# Designing a minibinder for the ester cyclase of Brevifollis gellanilyticus

Target sequence: MTAVRQTCNLAGMSQPLTPRQVATQWFQRIWNERDESTITELMAPDAHGTHEGGVESHGPEDFKNFFRDLIRTFPDMRIELLDTVAEGEKVFVRWKAKGTHQGDNFGITATQQPHEFCGVSWLVVRDGRIVEGGDCWNLHGLISRMAAAA

Starting binder: MKKLDDSDLSLLERQFFATAFRAVEAGRKIEKYRKLIKRLAKTPNERAKILRYADEYGPPKARRFFRRVLR

All structures and outcomes here come from computation, not from experiments.

## L11S + T19W

Does L11S + T19W hurt binding?

Result: Yes, predicted binding falls sharply.

In the starting binder's first helix, Leu11 rests against the target's His51, Val55, Ser57 and Phe66, and Thr19 against its His140 and Ile143. The mutant cannot be placed reliably. Serine may leave a hollow, or tryptophan may crowd its neighbours.

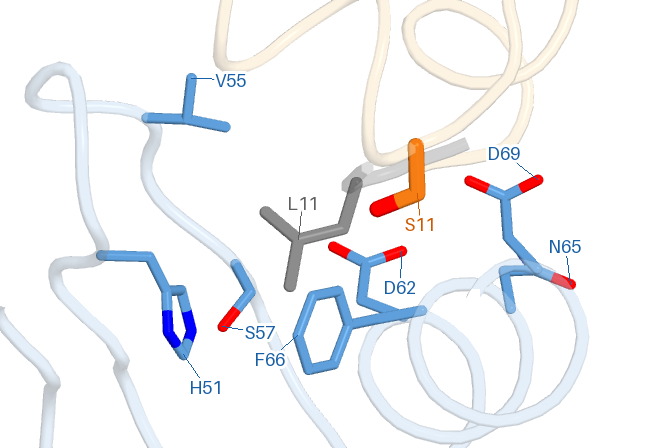
L11S near the target's His51, Val55 and Phe66, with the old side chain gray, the new one orange and target residues blue. These views use one predicted model apiece and draw its polar contacts as dashes; the description keeps to bonds found in a majority of the models.

## L11F + Y33F

Would L11F + Y33F be preferred over the best design so far?

Result: No, the starting design is predicted to bind far better.

Again, no dependable pose emerges. Phenylalanine keeps position 11 hydrophobic but may be too bulky. In the binder's second helix, Y33F removes the hydroxyl from a tyrosine that hydrogen-bonds to the target's His140.

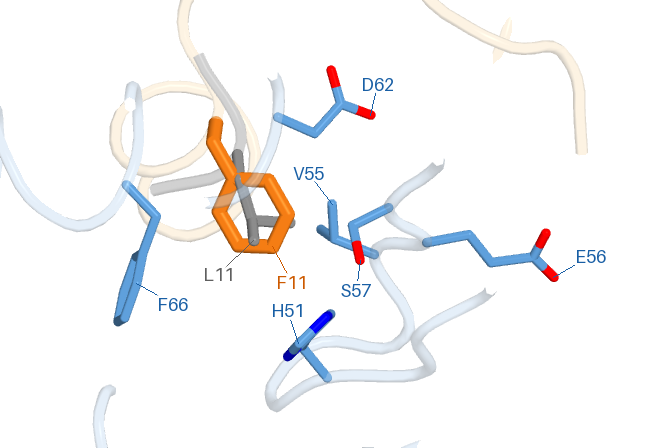
L11F near the target's His51, Val55 and Phe66.

## L12I

Would L12I count as affinity maturation?

Result: No, it severely erodes predicted affinity.

Binder Leu12, in the first helix, nestles among the target's Phe66, Asp69, Leu70, Phe106 and Trp137. Isoleucine trades Asp69 and Trp137 for Leu139. Binder Ser10 also loses its hydrogen bond to target Asp69, and binder Arg14 its salt bridge to target Asp62. Branching nearer the backbone probably shifts how the helix sits.

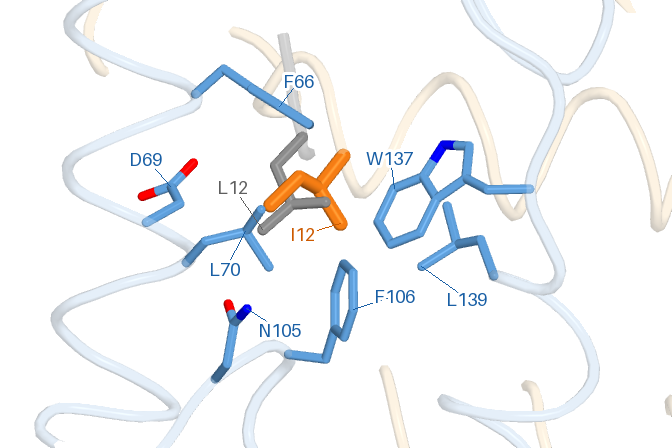
L12I among the target's Phe66, Leu70, Phe106, Trp137 and Leu139.

## Y33R + L40I

Is Y33R + L40I worse at binding than the best design so far?

Result: Yes, it is predicted to be much worse.

Binder Arg33 keeps tyrosine's packing and hydrogen bond with target His140. Along the same helix, Leu40 touches the target's Phe106 and Gly107, whereas isoleucine reaches only Phe106. Binder Lys32 and Leu36 lose contacts too, so either edit may have unsettled the second helix.

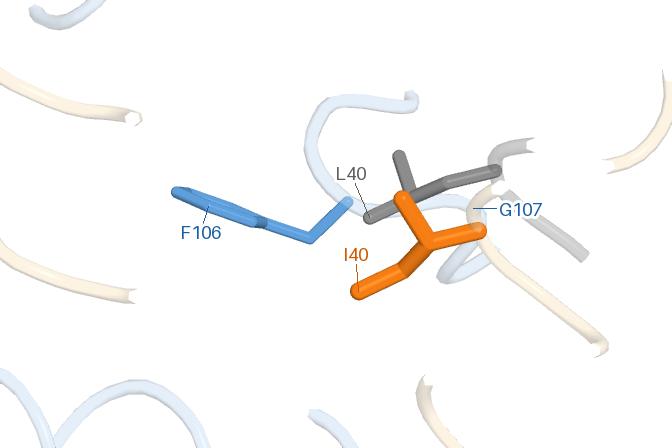
L40I beside the target's Phe106 and Gly107.

## K2R + T19I

Which binds more strongly, K2R + T19I or the best design so far?

Result: Neither; their predicted binding looks equivalent.

In the binder's opening loop, Lys2 has no lasting contact, and arginine only grazes target His58. Ile19 keeps target His140 and swaps Ile143 for Leu139, while binder Tyr33 loses its hydrogen bond. Isoleucine branches like threonine, which may explain why it is tolerated.

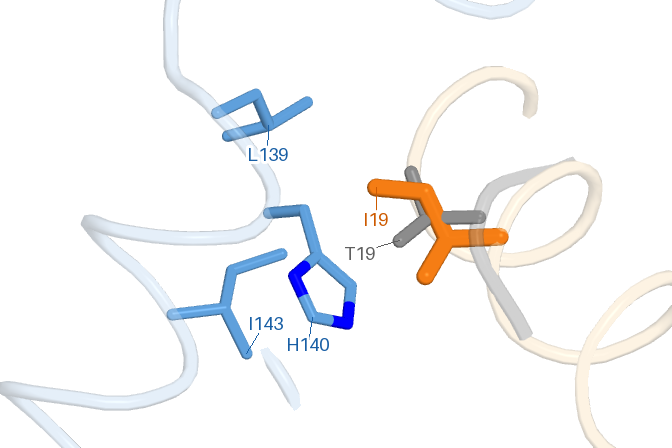
T19I near the target's Leu139, His140 and Ile143.

## S10T + R39N

Suppose we introduce S10T + R39N: what happens to binding?

Result: Predicted binding increases, and both edits carry forward.

Just before the first helix, binder Thr10 keeps serine's hydrogen bond to target Asp69 and adds packing against Asn65 and Asp69, plausibly through its extra methyl group. In the second helix, Asn39 gives up arginine's hydrogen bond to target Thr109 but still touches Gly107 and bonds to its backbone. Either edit could supply the gain.

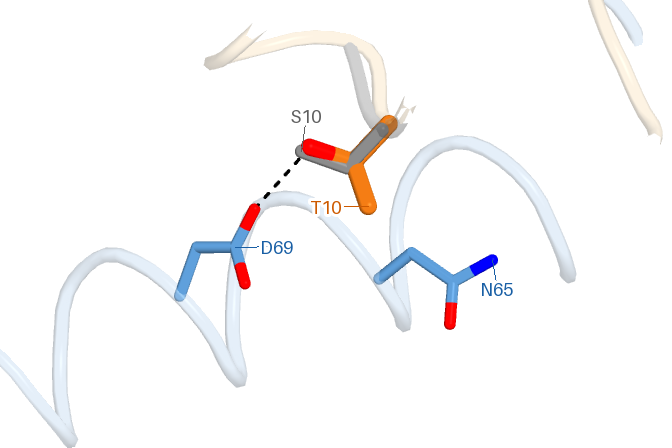
S10T beside the target's Asn65 and Asp69.

## T10S + F16A

Does T10S + F16A weaken binding?

Result: Yes, the predicted loss is large.

Binder Ser10 retains the bond to target Asp69 but sheds threonine's packing. In the first helix, Phe16 spans the target's Phe106 and Ile143, while alanine touches only Phe106. Removing the ring probably leaves this hydrophobic patch poorly covered, though the edits are not separated here.

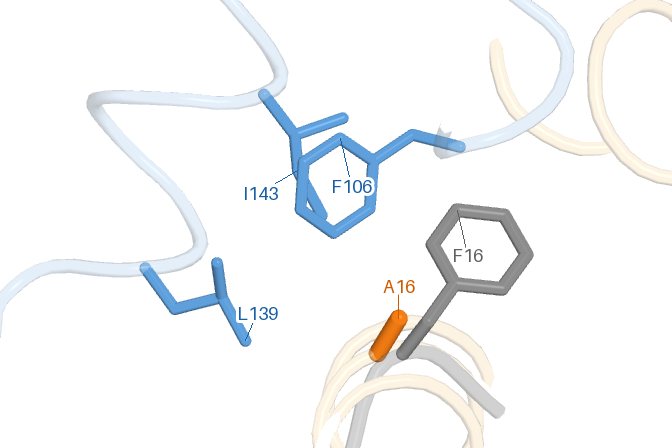
F16A near the target's Phe106 and Ile143.

## R22S + N39T

Would R22S + N39T be the better choice for engaging the target?

Result: No, the best design so far is predicted to bind better.

Binder Arg22, late in the first helix, now hydrogen-bonds to the backbone of target Gly53; serine makes no lasting contact. Thr39 still touches target Gly107 but loses asparagine's backbone bond. Both replacements may be too short to reach their partners.

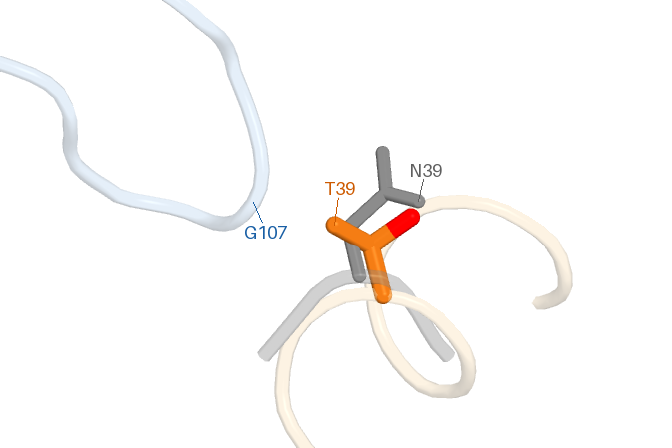
N39T beside the target's Gly107.

## T10S + A18G

Would T10S + A18G mature affinity?

Result: No, predicted affinity stays flat.

Binder Ser10 again keeps only its bond to target Asp69. In the first helix, Ala18 rests on target Gly53, which glycine merely brushes. Both methyl groups seem dispensable, making F16A the likelier cause of the drop with T10S + F16A.

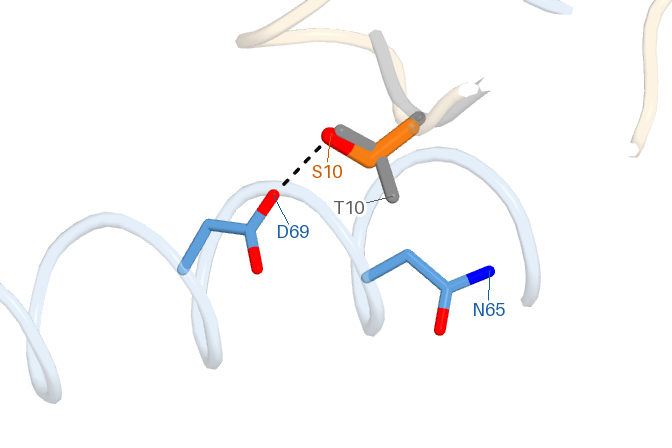
T10S beside the target's Asn65 and Asp69.

## D6K

Does D6K bind worse than the best design so far?

Result: No, the two are predicted to be comparable.

Position 6 lies in the binder's opening loop, where neither aspartate nor lysine keeps contact with the target. Reversing a charge probably matters little when it has no partner.

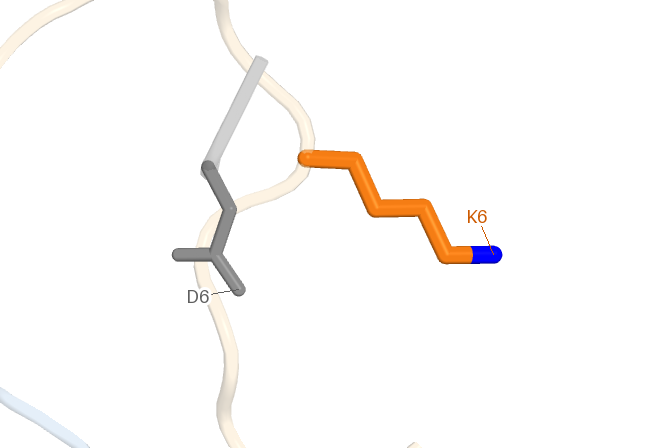
D6K, with the old binder laid onto the new pose and no target residue close enough to draw.

## F16Y + R22M

How does F16Y + R22M rank against the best design so far?

Result: The best design so far is predicted to bind much more strongly.

Binder Tyr16 keeps the ring's contacts with target Phe106 and Ile143 and adds a hydrogen bond to the Phe106 backbone. Met22 loses arginine's bond to target Gly53. That loss may matter, or burying a hydroxyl in a hydrophobic patch may cost more than its bond repays.

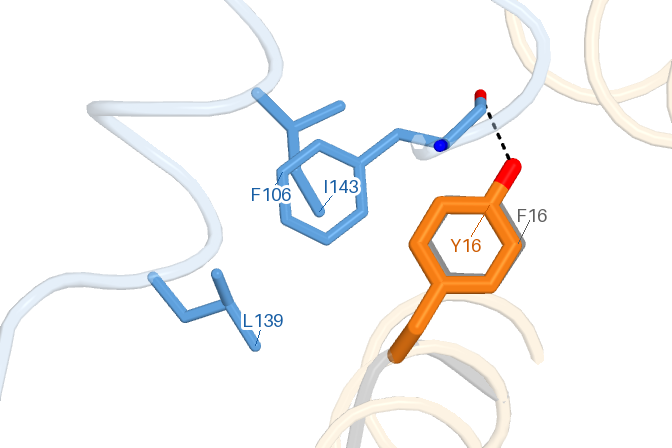
F16Y near the target's Phe106 and Ile143.

## K32R + Y33F

What happens to binding if we make K32R + Y33F?

Result: Predicted binding stays put.

In the binder's second helix, Arg32 keeps lysine's hydrogen bond to target Ser144 and adds packing on Ser144 and Ala147. Phe33 stays against target His140 without a hydrogen bond. Unless the edits offset each other, the hydroxyl looks optional, pointing to L11F as the trouble in L11F + Y33F.

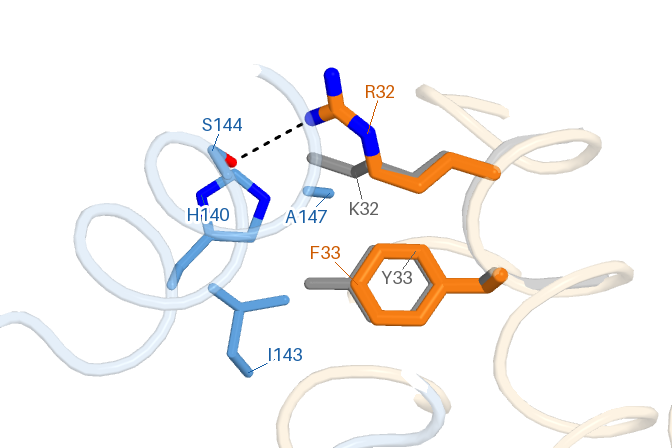
K32R and Y33F near the target's His140, Ser144 and Ala147.

## M1Y + L11Q

Is M1Y + L11Q harmful to binding?

Result: Yes, predicted binding drops steeply.

At the binder's tip, Met1 leans on target His58, which tyrosine hardly reaches. Gln11 hydrogen-bonds to target His51 and still touches Phe66, but loses Val55 and Ser57; binder Arg14's salt bridge also disappears. All three replacements of Leu11 come in pairs, yet together they suggest this site needs leucine's shape and nonpolar character.

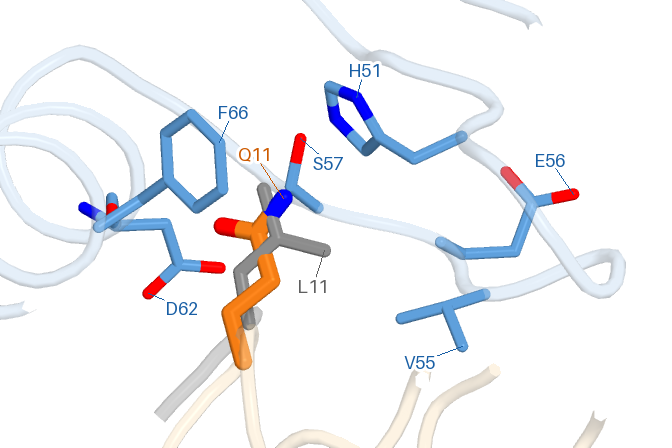
L11Q near the target's His51, Val55, Ser57 and Phe66.

## K32L

Would K32L be preferred for engaging the target?

Result: Yes, it is predicted to bind better, and the edit carries forward.

Binder Lys32 hydrogen-bonds to target Ser144, whereas leucine only skims Ser144 and Ala147. The contacts do not explain the gain. Leucine may stabilize the helix or avoid the cost of drawing a charge out of water.

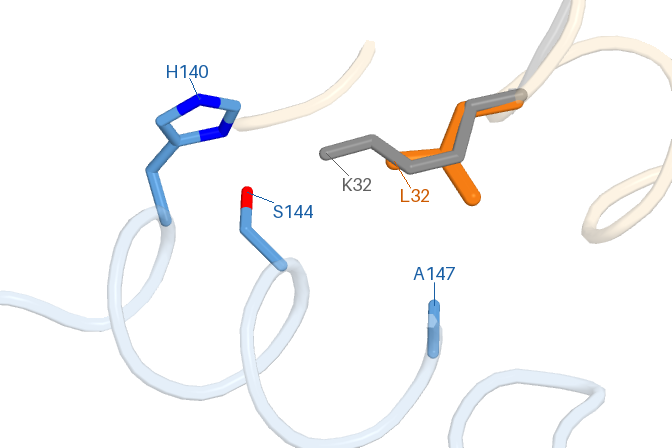
K32L near the target's Ser144 and Ala147.

## A23K + K29A

Is A23K + K29A an affinity-maturing change?

Result: Yes, predicted affinity rises, and both edits carry forward.

Binder Ala23, in the first helix, has no lasting contact, but the longer lysine lies against target His140. In the loop between the first two helices, Lys29 and its alanine replacement both just graze His140. The added packing might help, as might removing the loop's lysine.

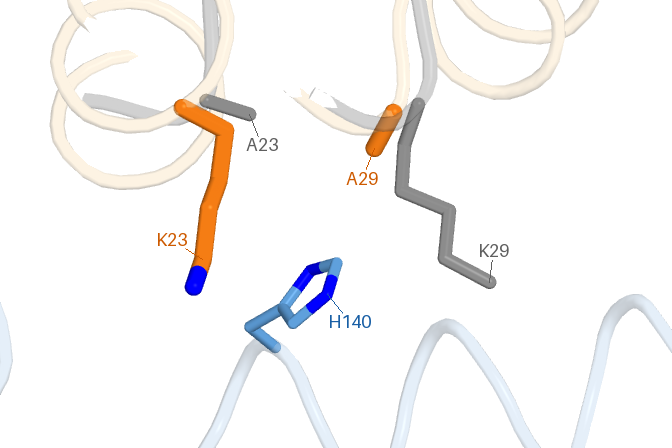
A23K and K29A near the target's His140.

## R14I

Is R14I a worse binder than the best design so far?

Result: Yes, it is predicted to be far worse.

From the first helix, binder Arg14 lies on target Val55, hydrogen-bonds to the Glu56 backbone and forms a salt bridge with Asp62. With isoleucine, the binder's position becomes uncertain. A branched, nonpolar side chain may fit this partly polar surface poorly.

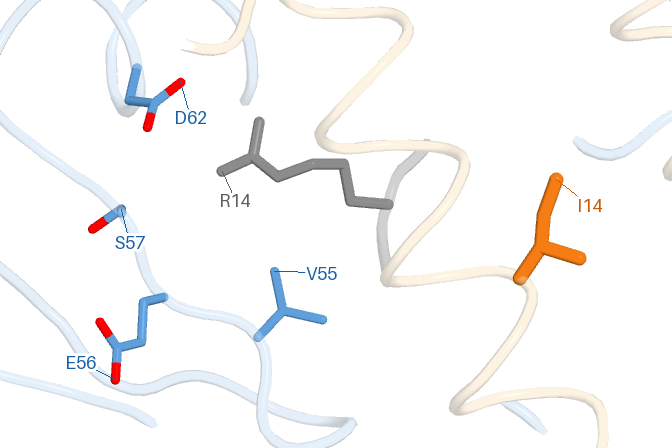
R14I near the target's Val55, Glu56 and Asp62, with the mutant laid onto the earlier design's pose.

## T10P + Y33Q

Which is the stronger binder, T10P + Y33Q or the best design so far?

Result: The best design so far, by a wide predicted margin.

Binder Pro10 loses threonine's hydrogen bond and packing, only brushing target Asp69. Gln33 bonds to target His140 but lacks the ring's packing, and binder Phe16 loses target Phe106. Proline's rigid backbone or the missing ring could be responsible.

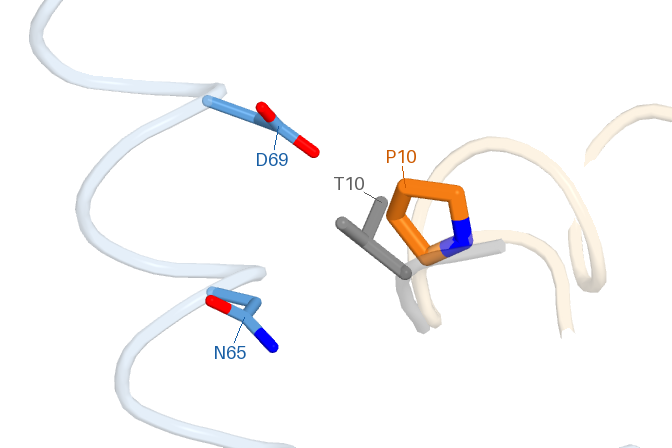
T10P beside the target's Asn65 and Asp69.

## L4A + K23A

Suppose we make L4A + K23A: how does binding respond?

Result: Predicted binding holds steady.

Position 4, in the binder's opening loop, has no lasting contact as leucine or alanine. Ala23 gives up lysine's packing on target His140. That contact therefore seems dispensable, which cautions against crediting Lys23 for the earlier gain.

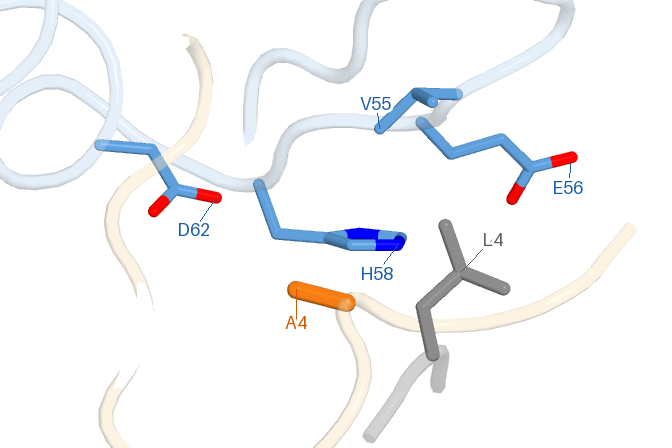
L4A near the target's Val55, Glu56, His58 and Asp62.

## R14Q

Does R14Q hurt binding?

Result: No, predicted binding is essentially unchanged.

Binder Gln14 stays on target Val55 but loses both the Glu56 backbone bond and the Asp62 salt bridge. Those links alone therefore cannot explain the R14I result. Arginine and glutamine are both polar and unbranched near the backbone, which may be what counts.

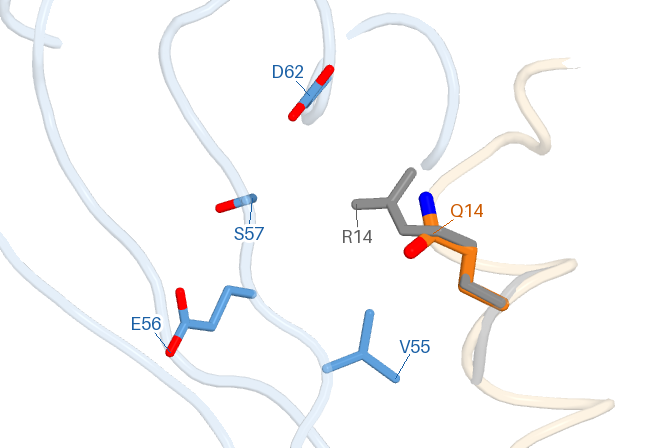
R14Q near the target's Val55, Glu56 and Asp62.

## The overall best design and what the target wants

The best design carries S10T + A23K + K29A + K32L + R39N. Its interface is modelled with confidence, and it is predicted to bind far better than the start.

Final binder: MKKLDDSDLTLLERQFFATAFRKVEAGRAIELYRKLIKNLAKTPNERAKILRYADEYGPPKARRFFRRVLR

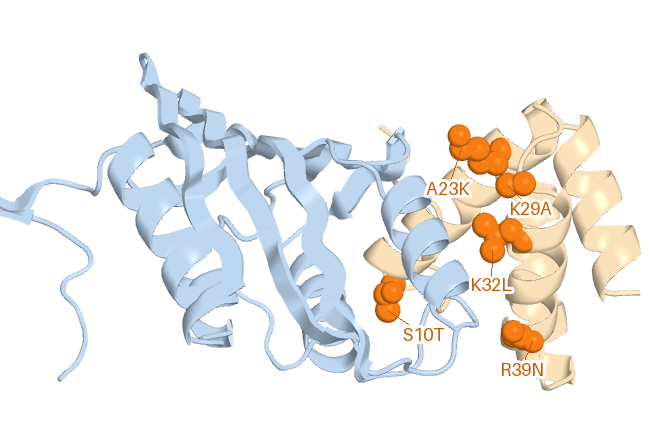
The final complex, with the target pale blue, the binder pale orange and side chains that differ from the start as orange spheres.

The predictions favor a hydrophobic core on the binder's first helix: Leu11 against the target's His51, Val55 and Phe66, Leu12 against its Phe66, Leu70 and Phe106, and Phe16 across its Phe106 and Ile143. Around this core, they favor threonine or serine at binder position 10 for target Asp69, arginine or glutamine at 14 over target Val55, and threonine or isoleucine at 19 beside target His140.

On the binder's second helix, they favor leucine at 32, an aromatic ring at 33 against target His140, a side chain at 39 that bonds to the target's Gly107 backbone, and leucine at 40 against target Phe106. Binder positions 2, 4 and 6 appear tolerant.

The clearest edits to avoid are isoleucine at binder positions 12 and 14. Paired edits also argue against replacing Leu11, Phe16 or Arg22, and against proline at 10, tryptophan at 19 or isoleucine at 40. Overall, the predictions favor a close fit in the hydrophobic core over extra hydrogen bonds.